# Shaping a minibinder for a MalT-like TPR protein

The binder covers a largely helical surface of a MalT-like TPR region domain-containing protein from Mucilaginibacter. There, methionines, leucines and aromatic rings lie among glutamines and charged side chains.

Target sequence, possibly a single domain: MSAYLLLEREKAVMKAAQHHMRFHQYYEASYNFSALAELYVMENRLSEAKWYYLQSLLLSRRQGDQWHTFKNLSALGLIKADLGDIGQAQQDLSEARSIAVAMGRKTDVVDVDAKIYYVRTNKIWLPKSELRYADAAELPVKIK

Starting binder, 81 residues: MSKLRRLKIDPQALQDMEEMVALFPELLKSVYEQMLAIQEAGLEGEELSAEVEKLLASASKRQRNFLEMFTISEEEEAAAQ

All structures and outcomes here come from computation, and none from experiment. Each candidate makes one or more replacements in the incumbent, the best design so far, and is compared with it. Residues belong to the binder unless marked as the target's.

## 1. E19→Y

E19, in helix 1, touches target L58 and forms a salt bridge with target R62. What does E19→Y do?

Result: The candidate is predicted to bind more weakly. Tyrosine rests against both residues but cannot pair charges with the arginine, which probably explains the loss.

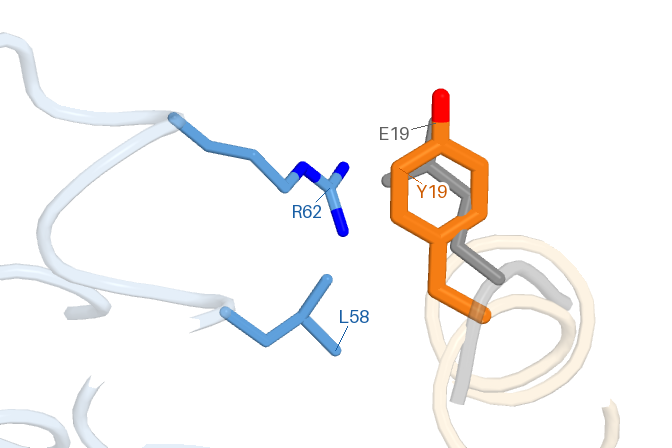
E19→Y beside target L58 and R62, with the old side chain gray, the new one orange and target residues blue. Dashes in these pictures mark polar contacts in a single prediction; a bond that most other predictions lack is treated as absent in the text.

## 2. M69→K

From helix 4, M69 nestles against target Q18, M21 and F33. How does M69→K fare?

Result: It is predicted to be very harmful. No reliable bound arrangement emerges, plausibly because burying a charge in this largely nonpolar site is costly.

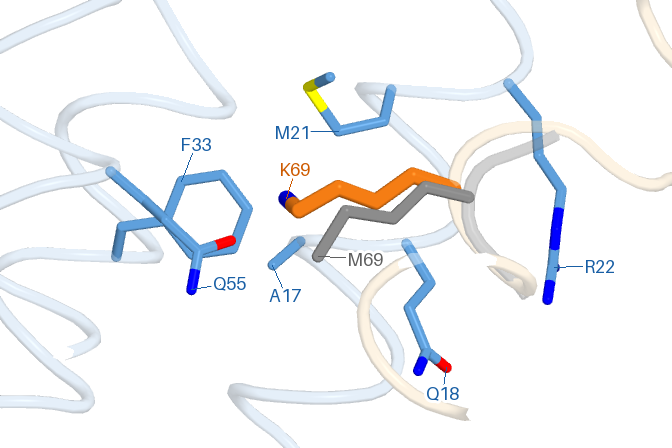
M69→K laid onto the earlier design's pose, near target Q18, M21 and F33.

## 3. M20→K

M20, in helix 1, lies against target Q55 and L58. What follows from M20→K?

Result: Weaker binding is predicted. Lysine keeps only target L58, and D16 loses a backbone hydrogen bond with target R62. The position seems to prefer a nonpolar side chain.

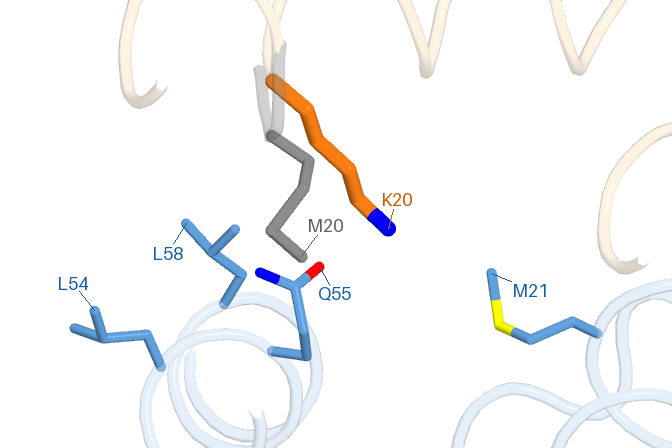
M20→K with target M21, L54, Q55 and L58.

## 4. D10→L/T71→Y

Loop residue D10 hydrogen-bonds to target H24, while strand residue T71 makes a backbone hydrogen bond with target R22. What comes of D10→L/T71→Y?

Result: This candidate is predicted to bind much more tightly and becomes the incumbent. L10 trades target H24 for target R22, and Y71 keeps the backbone bond. These contacts hardly explain so large a gain, and neither replacement can be credited alone.

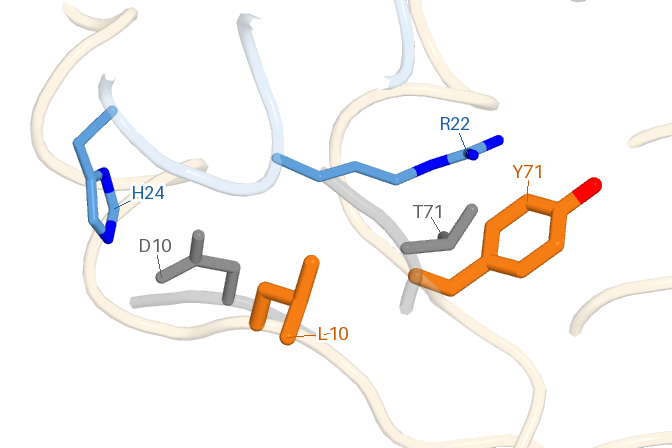
D10→L/T71→Y with target R22 and H24.

## 5. N65→G

N65, in helix 4, touches target M14 and makes a backbone hydrogen bond with target Q18. How does N65→G compare?

Result: It is predicted to be very harmful. The backbone bond survives, but contact with target M14 disappears, as does E68's salt bridge to target R22. Glycine may both leave a gap and loosen the helix.

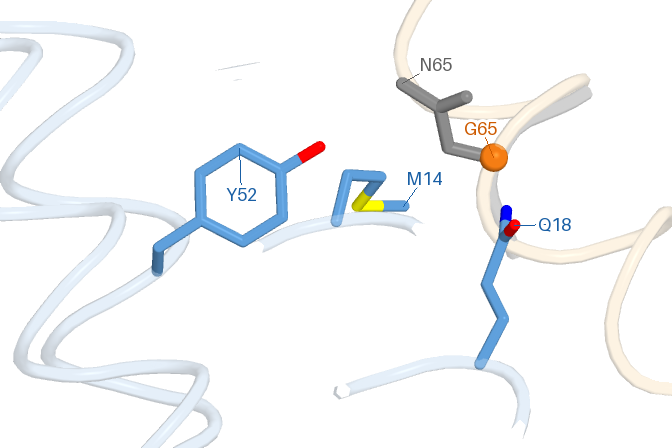
N65→G near target M14, Q18 and Y52.

## 6. R62→Y

The binder's R62, in helix 4, hydrogen-bonds to target S47, pairs with target E48 and leans on target W51. What does R62→Y change?

Result: The replacement is predicted to be harmless, with no gain, so the incumbent stays. Tyrosine only grazes target Y52, while L23 gains contact with target L54 and D16 a salt bridge with target R62. Such shifts may offset the lost bonds.

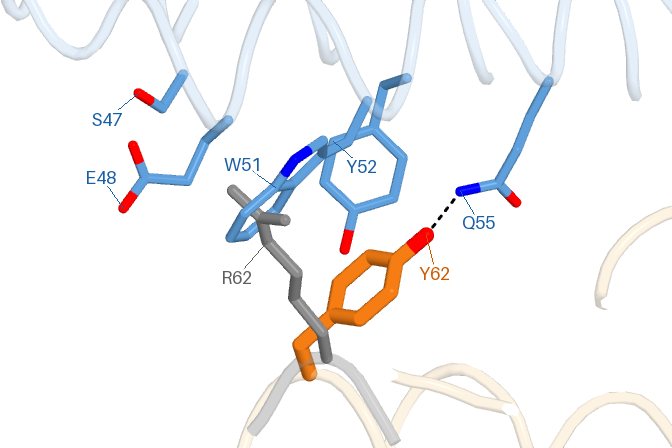
Binder R62→Y with target S47, E48, W51 and Y52.

## 7. E19→K/F24→L

E19 touches target L58 and pairs with target R62; loop residue F24 covers target W51 and L54. What happens with E19→K/F24→L?

Result: The candidate is predicted to bind much more weakly. K19 puts a positive charge near target R62, and L24 retains only target W51. Repulsion is a likely contributor, though the two effects are not separated.

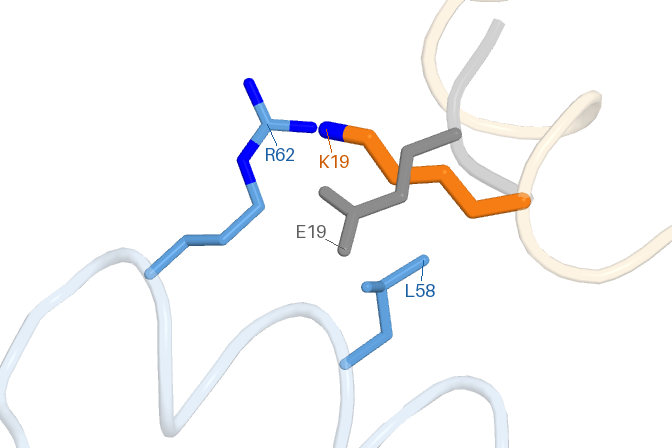
E19→K beside target L58 and R62.

## 8. R62→M

Binder R62 still engages target S47, E48 and W51. How does the uncharged R62→M fare?

Result: Predicted binding is about the same, and the incumbent remains. Methionine lies along target E48, W51 and Y52, again suggesting that the arginine's polar bonds are dispensable.

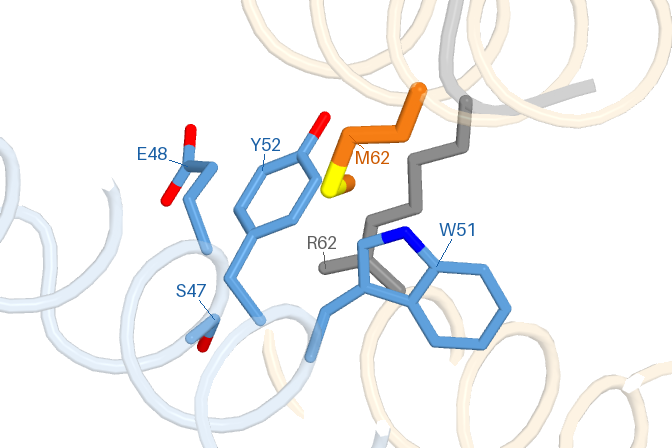
Binder R62→M among target S47, E48, W51 and Y52.

## 9. K54→R/Y71→I

K54, in helix 3, has no lasting target contact, and Y71 makes the backbone bond with target R22. What does K54→R/Y71→I do?

Result: The pair is predicted to be helpful and is carried forward. R54 still lacks a steady partner and I71 keeps the bond. Elsewhere, M20 gains target M21 and F33, and D16 forms a salt bridge with target R62. Helix 1 may sit better, but which replacement is responsible is unknown.

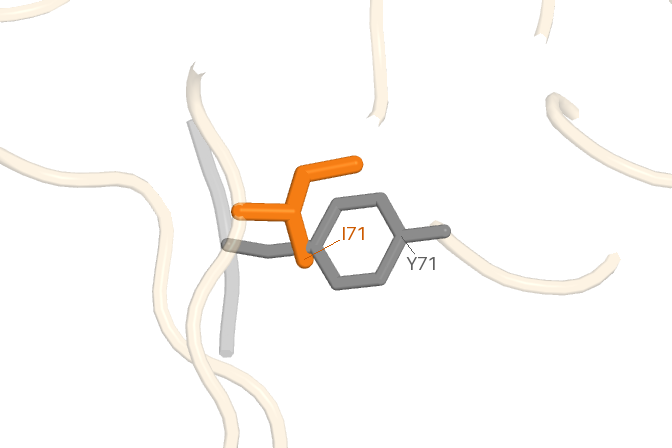
Y71→I, with no target residue close enough to be drawn.

## 10. S2→A

S2 sits in the N-terminal loop, without persistent target contact. What is the effect of S2→A?

Result: It is predicted to be harmless but no better, and is not kept. Alanine finds no steady partner either, presumably why little changes.

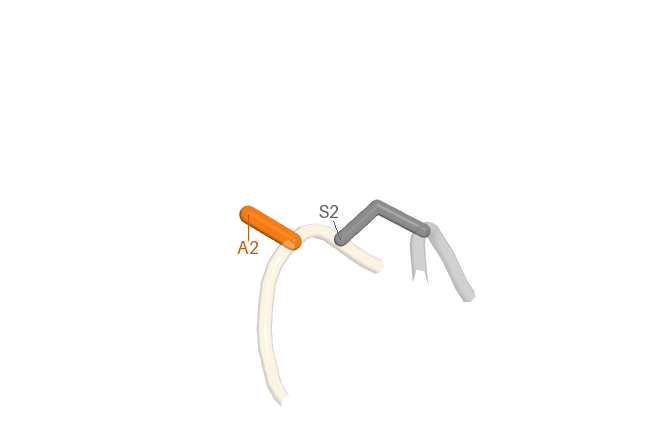
S2→A, with no target residue near enough to show.

## 11. F24→E/I71→V

F24 now rests on target W51, and I71 has the backbone bond with target R22. How does F24→E/I71→V compare?

Result: Predicted binding barely moves, leaving the incumbent in place. E24 still touches target W51 and V71 keeps the bond, so neither contact appears to require one particular side chain.

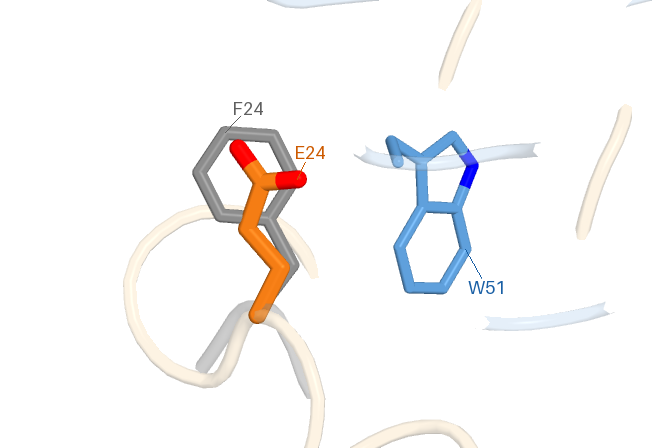
F24→E beside target W51.

## 12. Q12→I/M69→S

Q12, in helix 1, touches target H24, while M69 meets target Q18, M21 and F33. What follows from Q12→I/M69→S?

Result: This candidate is predicted to bind more weakly. I12 keeps target H24, but S69 reaches only target M21, and M20 loses target M21, F33 and L59. Serine probably underfills the nonpolar site, although I12 may share the blame.

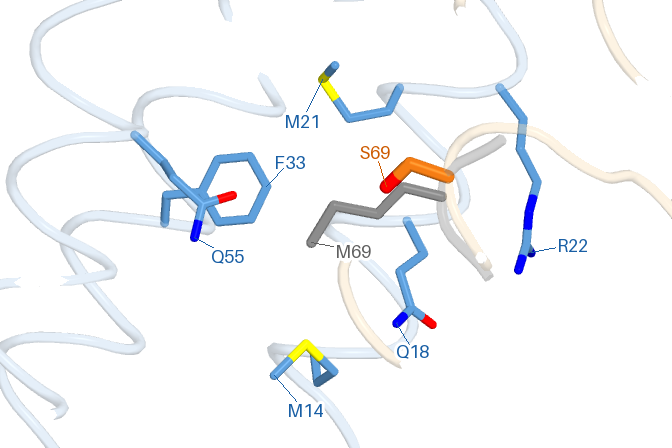
M69→S near target Q18, M21 and F33.

## 13. L48→D/I72→P

L48, in helix 3, has no regular target contact; strand residue I72 lies against target F23. What comes of L48→D/I72→P?

Result: Together they are predicted to be very harmful, and the binder cannot be placed with confidence. Aspartate might destabilize the fold, or proline, which lacks a backbone hydrogen-bond donor, might distort the strand.

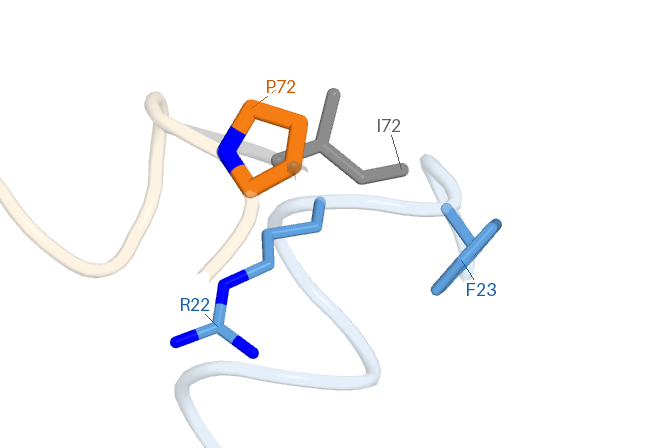
I72→P with target R22 and F23.

## 14. D16→W/R62→H

D16, in helix 1, touches target M21, hydrogen-bonds to target Y26 and pairs with target R62. Binder R62 touches target E48. How does D16→W/R62→H fare?

Result: The pair is predicted to be harmful. H62 keeps its contact, while W16 spreads over target M21, L58, L59 and R62 without either polar bond. Since binder position 62 tolerates other replacements, tryptophan is the likelier cause.

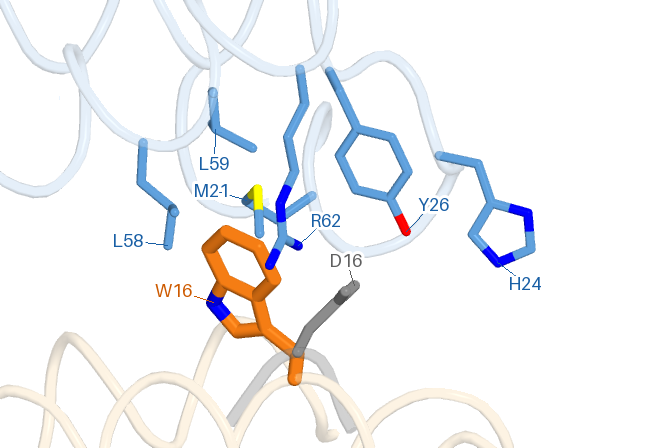
D16→W among target M21, Y26, L58, L59 and R62.

## 15. L10→D

L10 rests against target R22. What happens when L10→D restores the starting loop residue?

Result: The candidate is predicted to bind more tightly and becomes the incumbent. D10 hydrogen-bonds to target H24 again, while K8 now touches target R22 and F23 and bonds to that arginine's backbone. Aspartate may position the loop better. This hints that leucine does not drive candidate 4's gain, though the surrounding sequence differs.

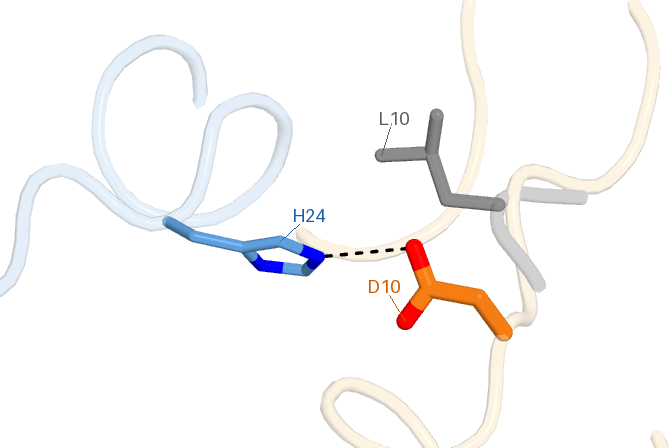
L10→D near target H24, with the old binder laid onto the new pose.

## 16. F24→M/E68→D

F24 contacts target W51, L54 and Q55. E68, in helix 4, touches target Q18 and holds target R22 by a backbone bond and a salt bridge. What does F24→M/E68→D do?

Result: It is predicted to be harmless, without displacing the incumbent. M24 keeps only target W51, and the shorter D68 loses the salt bridge but retains its other contacts. That bridge seems dispensable here.

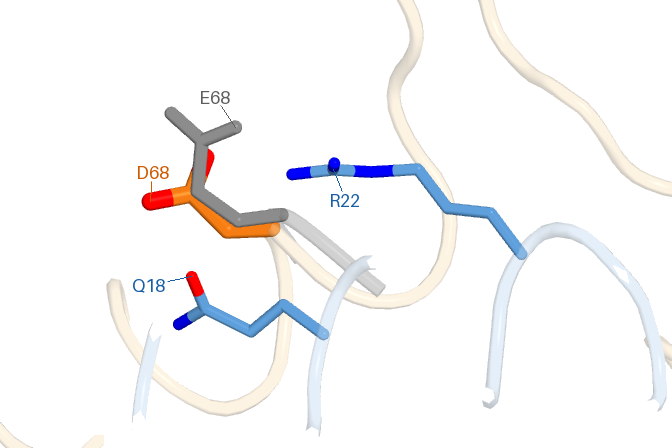
E68→D beside target Q18 and R22.

## The best design

Candidate 15 is the overall best, predicted to bind much more tightly than the start. With position 10 restored, it differs only by K54→R/T71→I. Neither side chain gains a steady target contact, so the benefit may be indirect.

Final sequence: MSKLRRLKIDPQALQDMEEMVALFPELLKSVYEQMLAIQEAGLEGEELSAEVERLLASASKRQRNFLEMFIISEEEEAAAQ

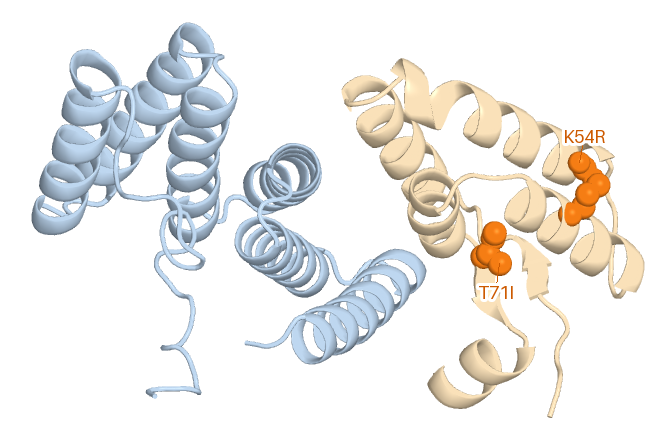
The final complex, with the target pale blue, the binder pale orange and side chains that differ from the start as orange spheres.

## What this target wants

The predictions favor long nonpolar side chains at binder positions 20 and 69, where methionines cover target M21 and F33. Around them, they favor acidic residues: D16 and E19 facing target R62, and D10 bonding to target H24. N65 is preferred to glycine beside target M14.

Target R22 and F23 are held by K8, I72 and E76, with backbone bonds to the arginine from positions 68 and 71. Isoleucine at 71 is favored in combination with R54, and valine appears comparable. Binder positions 24 and 62, near target W51, seem to accept varied chemistry.

The predictions disfavor lysine at 20 or 69, losing the acid at 19, and glycine at 65. Less certainly, because they occur only in paired replacements, they also disfavor tryptophan at 16, serine at 69, aspartate at 48 and proline at 72.